# A nanobody against a polymerase beta nucleotidyltransferase domain

The target is a bacterial polymerase beta nucleotidyltransferase domain-containing protein: MLDIQPQHLVIVQQILQTYLPNYEVWAFGSRVKGTATTFSDLDLVIISEQPLDLRTLCQVENAFSESDLPYTVDVVDWVATSQKFQQIIKQKYVVIQAKSS

The starting binder is a nanobody (VHH): QVQLQESGGGLVQPGGSLRLSCAASGFTFSDDIMYWVRQAPGEGREWVSVIDVGKDTAYYADSVKGRFTIARDNVKNTLYLLMDSLKSDDTAVYYCAAAILNEERIKIKMHWGQGTQVTVSS

Predicted structure:
Amino acid sequence: MLDIQPQHLVIVQQILQTYLPNYEVWAFGSRVKGTATTFSDLDLVIISEQPLDLRTLCQVENAFSESDLPYTVDVVDWVATSQKFQQIIKQKYVVIQAKSS
Amino acid sequence: QVQLQESGGGLVQPGGSLRLSCAASGFTFSDDIMYWVRQAPGEGREWVSVIDVGKDTAYYADSVKGRFTIARDNVKNTLYLLMDSLKSDDTAVYYCAAAILNEERIKIKMHWGQGTQVTVSS
Repeated sequence: MLDIQPQHLVIVQQILQTYLPNYEVWAFGSRVKGTATTFSDLDLVIISEQPLDLRTLCQVENAFSESDLPYTVDVVDWVATSQKFQQIIKQKYVVIQAKSS
Repeated sequence: QVQLQESGGGLVQPGGSLRLSCAASGFTFSDDIMYWVRQAPGEGREWVSVIDVGKDTAYYADSVKGRFTIARDNVKNTLYLLMDSLKSDDTAVYYCAAAILNEERIKIKMHWGQGTQVTVSS
């Protein structure tokens, strides 16, 4: 269960579709674990097989920063996470963008 | 306080070799993800090599694959980039970076060094 307002989720999905259309994306952290406050960050991980292009990540971060969302969206590259952190994420996550065809 | 300091850059002829070093302090290598990133004049930053210390797995950008090798020395707490068969297109400022996990907040923070200039010119 993802603790996010529906109108916020639409904004998030539109930005991801614009810049990262071919990637599966998961939400994790407090908004998935049920510990979020109103202004908690939204934590996203991009399910990559190679390190993501840093310019693309910058564009995504800028798009979230310029959006109407009332909290920060933190975006993490799966390949750039440790095996320990990946196991933590795998314990509880929500798929918010499936890998497109 | 996490600090990363690069060294080993310089001027080299095409076909030459360099070894870059990144001395790390304020953390020790364990499960961290570390990068070599370059930025040519007028261009954005481009990762060239990434090492997942926990998996002992290295990645290379297609442009450097087979020519560059990322390595680490955990005793010296130092990351290396061994660059062979250098080309003029490799001219850039090279940065060491670390993605450090804050487990309590479930956050990753990127830490960057100040960079070292590599110039490949005949």

The site on the target includes an acidic cluster (Asp41, Asp43, Asp74), nonpolar surfaces around Pro51 and around Phe28 and Phe85, and a stretch from Val79 to Gln86 where a short loop joins two helices. All structures and binding effects here are computed, and only experiments could confirm them. Each round mutates the baseline, the best binder so far.

## The acidic cluster and the Ser82–Gln86 stretch

Problem 1. Binder Lys107, in CDR3, forms salt bridges with target Asp41, Asp43 and Asp74. Does Lys107→Leu disrupt association?

Solution. Yes, predicted association is disrupted. No reliable pose emerges, but losing the positive charge that complements the aspartates is a likely cause.

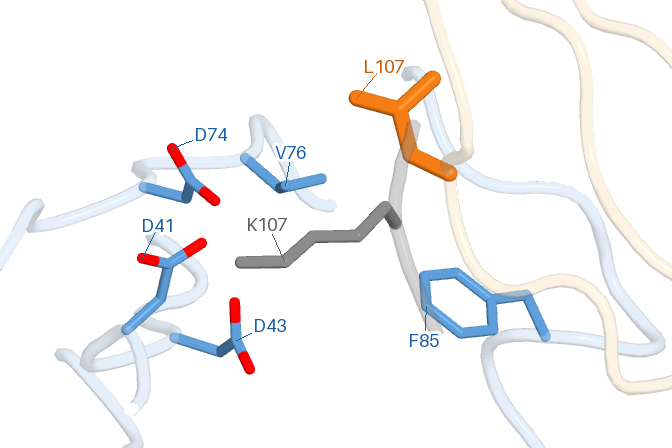
Lys107→Leu is laid onto the earlier pose near target Asp41, Asp43 and Asp74, with the old side chain gray, the new one orange and target residues blue. Each close-up shows one of several predicted models, with close polar atoms joined by dashes; only those that persist from model to model count as bonds in the text.

Problem 2. Binder Asp31, in CDR1, grazes target Ser82 and Lys84. With Asp31→Thr, would binding get stronger?

Solution. No, it is predicted to weaken, and the binder's placement becomes uncertain. Aspartate may offer a loose attraction to target Lys84 that neutral threonine lacks.

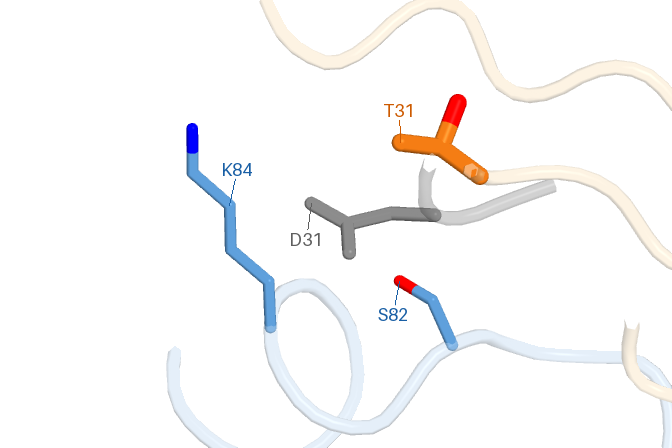
Asp31→Thr appears beside target Ser82 and Lys84.

Problem 3. Binder Lys55, in CDR2, lies against target Gln83 and hydrogen-bonds to Gln86. Does Lys55→Ser give better affinity than the baseline has?

Solution. No, predicted affinity is poorer. The new contacts cannot be assigned, though serine is probably too short to match lysine's reach.

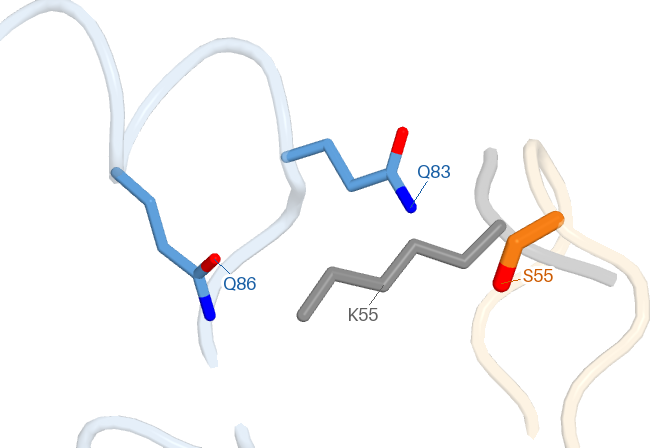
Lys55→Ser is shown with target Gln83 and Gln86.

## Around target Ala80 and Phe85

Problem 4. Binder Leu101, in CDR3, rests on target Phe85. Would dropping Leu101→His from the panel mean missing a better binder?

Solution. Yes, it is predicted to bind far better and becomes the baseline. Histidine keeps target Phe85, adds contact with Thr81 and Ser82, and hydrogen-bonds to the backbone of Ala80 and Ser82. Binder Glu103 also gains contact with target Ile88, and binder Ile108 with target Val76. The ring likely suits this spot because it offers both a flat packing face and polar nitrogens.

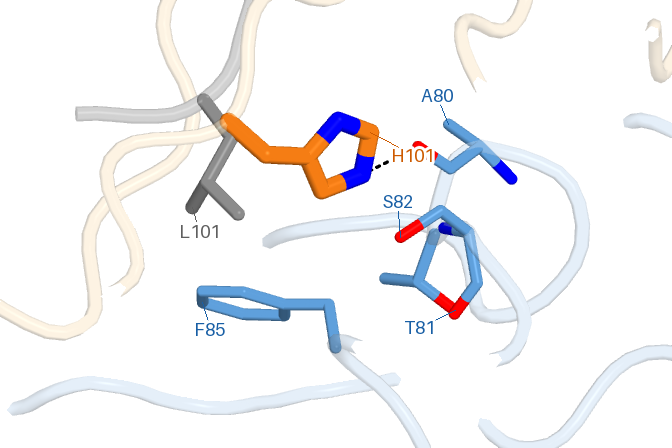
Leu101→His sits among target Ala80, Thr81, Ser82 and Phe85.

Problem 5. Binder Gly54, in CDR2, has no consistent target contact. Does Gly54→Ser disrupt association?

Solution. No, predicted association is essentially unaffected, and the baseline keeps glycine. Serine hydrogen-bonds to the backbone of target Gln83, perhaps only replacing bonds to water.

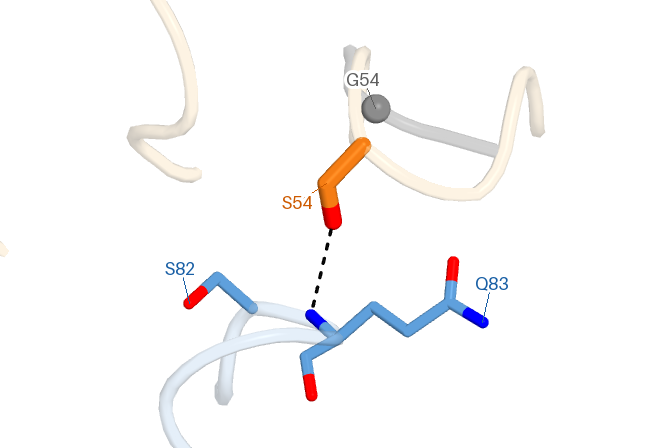
Gly54→Ser appears beside target Ser82 and Gln83.

Problem 6. Binder Ile106, in CDR3, nestles against target Phe28, Lys33, Phe85 and Ile88. With Ile106→Asn, would binding get stronger?

Solution. No, modelled binding weakens instead. Asparagine retains only target Phe85, and binder His101 loses its backbone hydrogen bonds and its contact with target Thr81. A polar amide seems ill suited to this largely nonpolar patch.

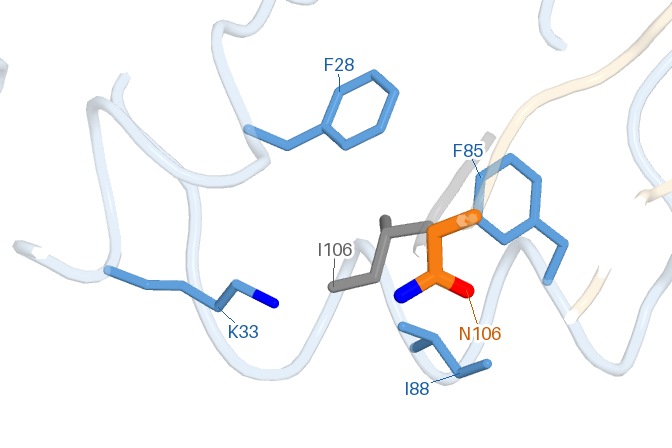
Ile106→Asn is shown with target Phe28, Lys33, Phe85 and Ile88.

Problem 7. Binder Tyr59, in CDR2, contacts target Pro51 and Val79, while binder Ala99, in CDR3, brushes target Ala80. Do Tyr59→Phe and Ala99→Lys improve on the baseline's affinity?

Solution. No, predicted affinity is far poorer, with no dependable pose. Lysine may crowd the interface, or the tyrosine hydroxyl may matter; this round cannot separate the two.

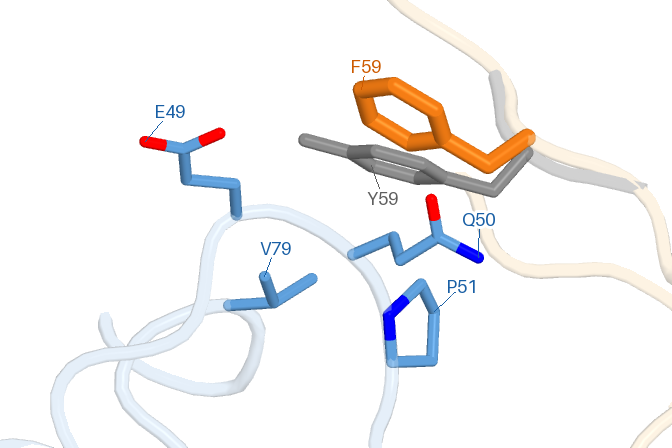
Tyr59→Phe is laid onto the earlier pose near target Gln50, Pro51 and Val79.

Problem 8. Binder His101 hydrogen-bonds to the backbone of target Ala80 and Ser82 and contacts Thr81 and Phe85. Would dropping His101→Pro mean missing a better binder?

Solution. No, predicted binding declines. Proline touches only target Phe85, and binder Ile108 loses target Val76. Like the earlier leucine, proline cannot make side-chain hydrogen bonds, which suggests that these underlie histidine's advantage.

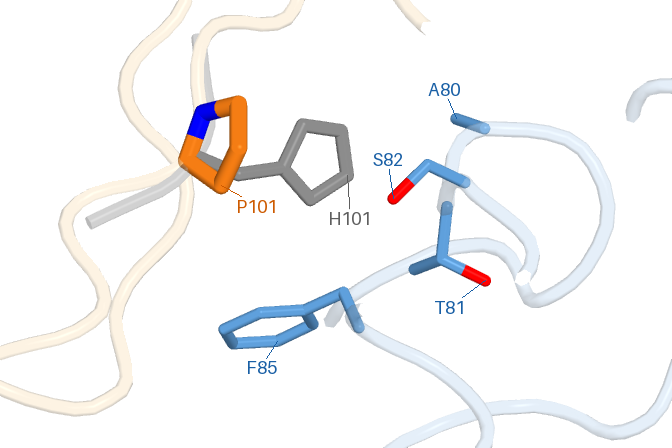
His101→Pro sits among target Ala80, Thr81, Ser82 and Phe85.

Problem 9. Binder Ile33, in CDR1, contacts target Ala80 and Thr81, while binder Ile106 covers the target's Phe28–Phe85 patch. Do Ile33→Leu and Ile106→Met disrupt association?

Solution. Yes, predicted association is severely disrupted. Both positions keep their partners and Leu33 adds target Ser82, so the contacts do not explain the loss or identify the mutation responsible.

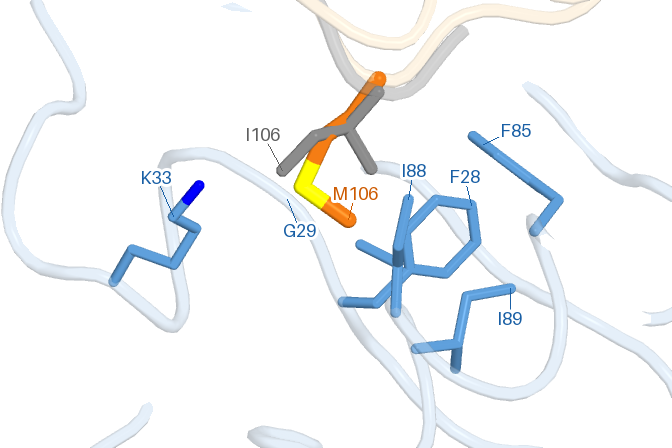
Ile106→Met is shown with target Phe28, Lys33, Phe85 and Ile88.

## CDR1, CDR2 and target Gln83

Problem 10. Binder Ile33 lies against target Ala80 and Thr81, while binder Gly54 has no regular partner. With Ile33→Val and Gly54→Ser, would binding get stronger?

Solution. Yes, it is predicted to strengthen, and both mutations enter the baseline. Val33 touches only target Ala80. Binder Ser54 and Lys55 gain hydrogen bonds to the backbone of target Gln83 and Thr81, respectively. Since serine alone changes little, the smaller valine probably helps, by itself or together with serine.

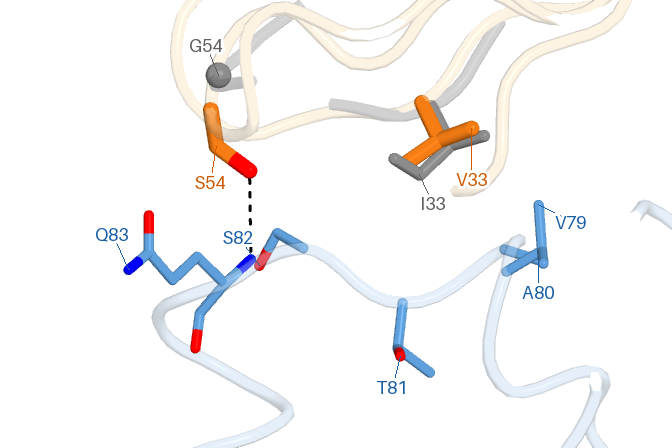
Ile33→Val and Gly54→Ser appear along target Val79 to Gln83.

Problem 11. Binder Ser54 hydrogen-bonds to the backbone of target Gln83. Does Ser54→Asn give better affinity than the baseline has?

Solution. No, predicted affinity is about equal, so serine stays. Asparagine only skims target Gln83, and binder Lys55 loses its bond to target Thr81, suggesting that neither hydrogen bond contributes much.

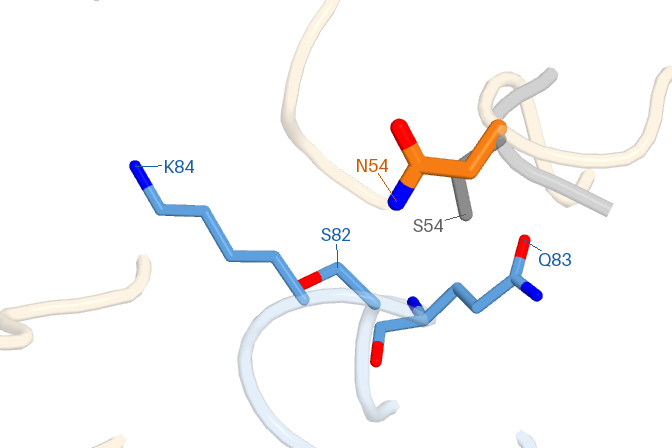
Ser54→Asn appears beside target Ser82, Gln83 and Lys84.

Problem 12. Binder Tyr35, in CDR1, rests on target Ala80, and binder Ser54 bonds to target Gln83. Would dropping the pair Tyr35→Arg and Ser54→Thr mean missing a better binder?

Solution. No, predicted binding declines sharply. Arg35 forms a salt bridge with target Asp77 and binder Val33 reaches target Ser82, but Thr54 only grazes target Gln83. Binder Lys55 and His101 lose their bonds to target Thr81 and Ala80, respectively. The salt bridge may not repay the cost of burying a charge, although neither mutation is tested alone.

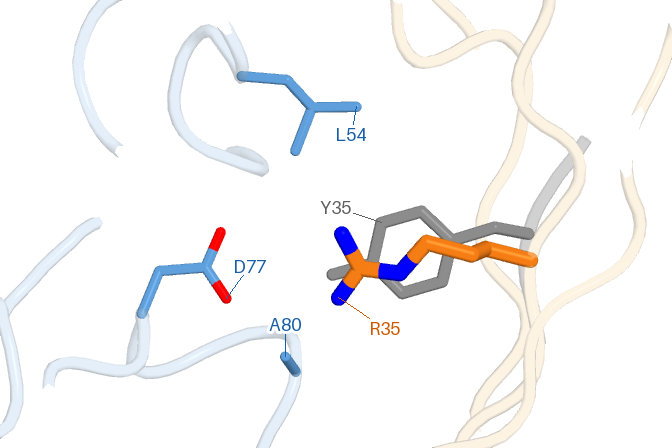
Tyr35→Arg is shown with target Leu54, Asp77 and Ala80.

Problem 13. Binder Ser54 bonds to target Gln83, and binder Ile106 contacts target Phe28, Lys33 and Phe85. Do Ser54→Leu and Ile106→Val disrupt association?

Solution. Yes, modelled association is disrupted. Leu54 finds no lasting partner, Val106 touches only target Phe28 and Gly29, and binder Lys55 loses its bond to target Thr81. New hydrogen bonds from binder Asp31 and Asp52 to target Ser82 and Gln83 apparently fail to compensate. Valine's shorter reach is one plausible cause, but leucine may contribute.

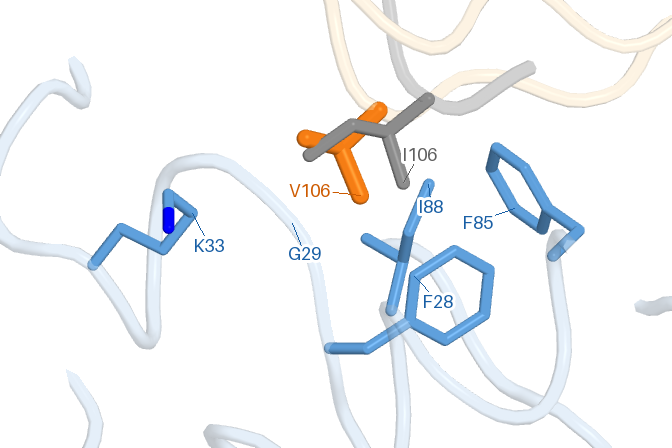
Ile106→Val is shown with target Phe28, Gly29, Lys33 and Phe85.

Problem 14. Binder Lys55 bonds to the backbone of target Thr81 and lies along Gln83. With Lys55→Thr, would binding get stronger?

Solution. No, it is expected to weaken. Threonine keeps only target Gln83, and binder Ser54 loses its hydrogen bond, although binder Asp31 engages target Ser82 and Lys84. As with Lys55→Ser, lost length or charge is the likely reason.

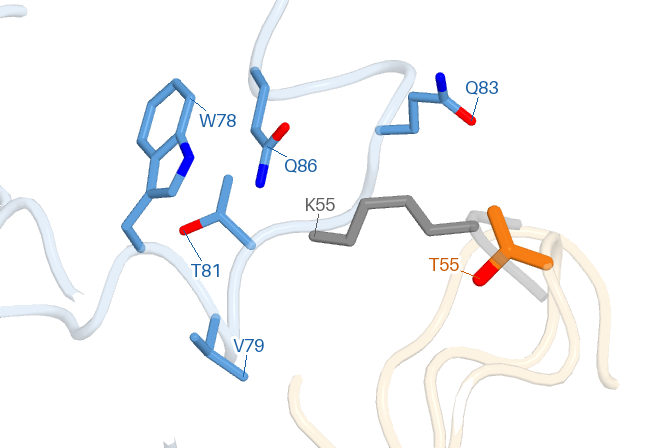
Lys55→Thr appears near target Thr81, Gln83 and Gln86.

## Charged residues and the interface rim

Problem 15. Binder Asp52, in CDR2, lightly touches target Val79, Thr81 and Ser82, while binder Lys107 pairs with the acidic cluster. Do Asp52→Leu and Lys107→Asn improve on the baseline's affinity?

Solution. No, predicted affinity is far poorer, and the binder cannot be placed reliably. Losing the salt bridges probably hurts, as in round 1, while the share due to Leu52 is unknown.

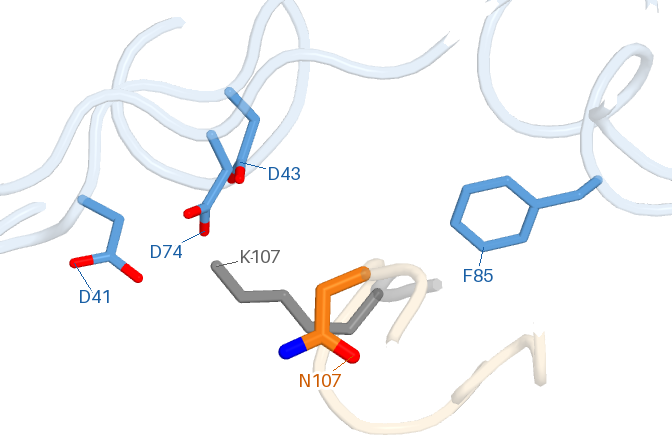
Lys107→Asn is shown with target Asp41, Asp43 and Asp74.

Problem 16. Binder Ala58, in CDR2, makes no sustained target contact. Would dropping Ala58→Thr mean missing a better binder?

Solution. Yes, it is predicted to bind better and joins the baseline. Threonine has no regular target partner either, so contacts do not explain the gain; an effect on CDR2's shape is possible.

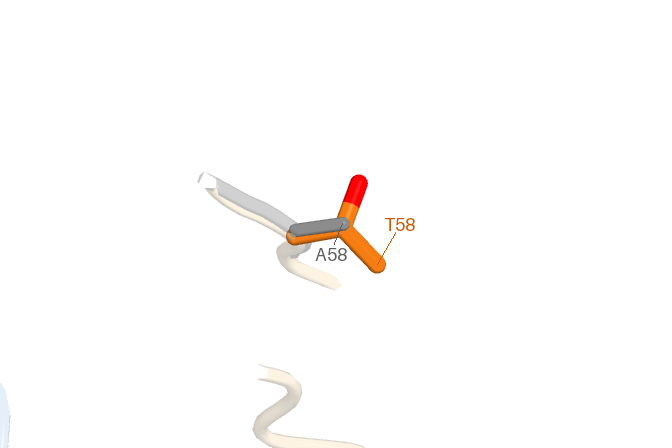
Ala58→Thr is shown with no target residue near enough to draw.

Problem 17. Binder Asp31 brushes target Ser82 and Lys84, and binder Tyr35 rests on target Ala80. Do Asp31→Gln and Tyr35→Leu disrupt association?

Solution. Yes, predicted association is disrupted. Gln31 grazes only target Ser82 and Leu35 loses steady contact, though binder Ser54 now leans on target Ser82. The missing charge, the missing ring or both could be responsible.

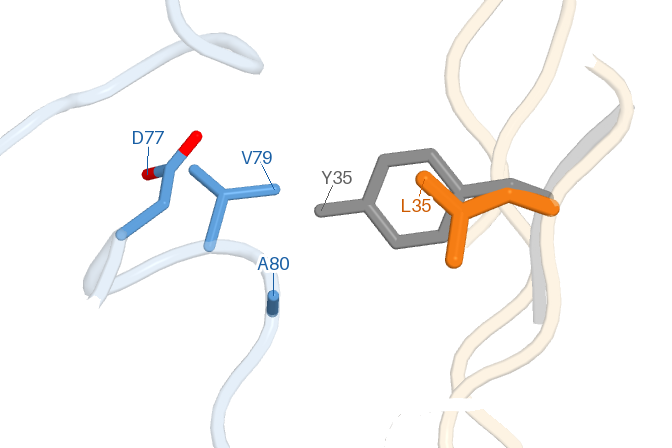
Tyr35→Leu appears near target Asp77, Val79 and Ala80.

## The whole interface

The best design carries Ile33→Val, Gly54→Ser, Ala58→Thr and Leu101→His. It has a confidently modelled interface and is predicted to bind far better than the start.

Its sequence is: QVQLQESGGGLVQPGGSLRLSCAASGFTFSDDVMYWVRQAPGEGREWVSVIDVSKDTTYYADSVKGRFTIARDNVKNTLYLLMDSLKSDDTAVYYCAAAIHNEERIKIKMHWGQGTQVTVSS

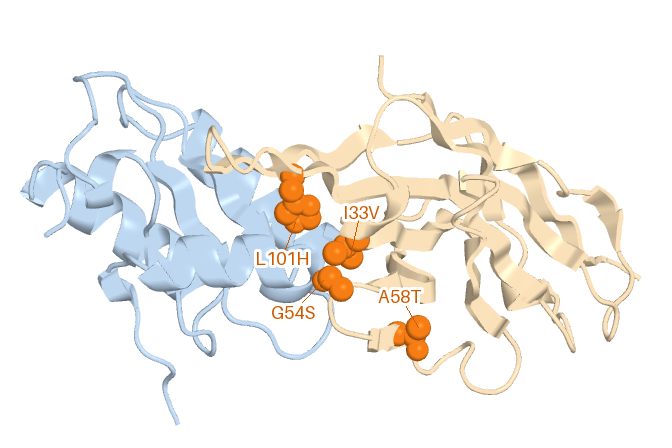
The final complex shows the target in pale blue, the binder in pale orange and the side chains that differ from the start as orange spheres.

In the binder's CDR3, the predictions favor histidine at 101 to pack and hydrogen-bond along target Ala80 to Ser82, isoleucine at 106 for the target's Phe28–Phe85 patch, and lysine at 107 for the acidic cluster. Binder Val37, Trp47, Val50, Glu103 and Ile108 add packing, but no alternatives are tested there.

Elsewhere on the binder, they favor acidic Asp31, long and positive Lys55, Thr58 and probably compact Val33, while position 54 accepts serine or asparagine. Support for keeping Tyr35, Asp52, Tyr59 and Ala99 comes only from paired mutations.

The predictions argue against removing the charge at 107, shortening 55, placing a polar amide at 106 or giving up hydrogen bonding at 101. They also caution against choosing a mutation merely because it adds a contact.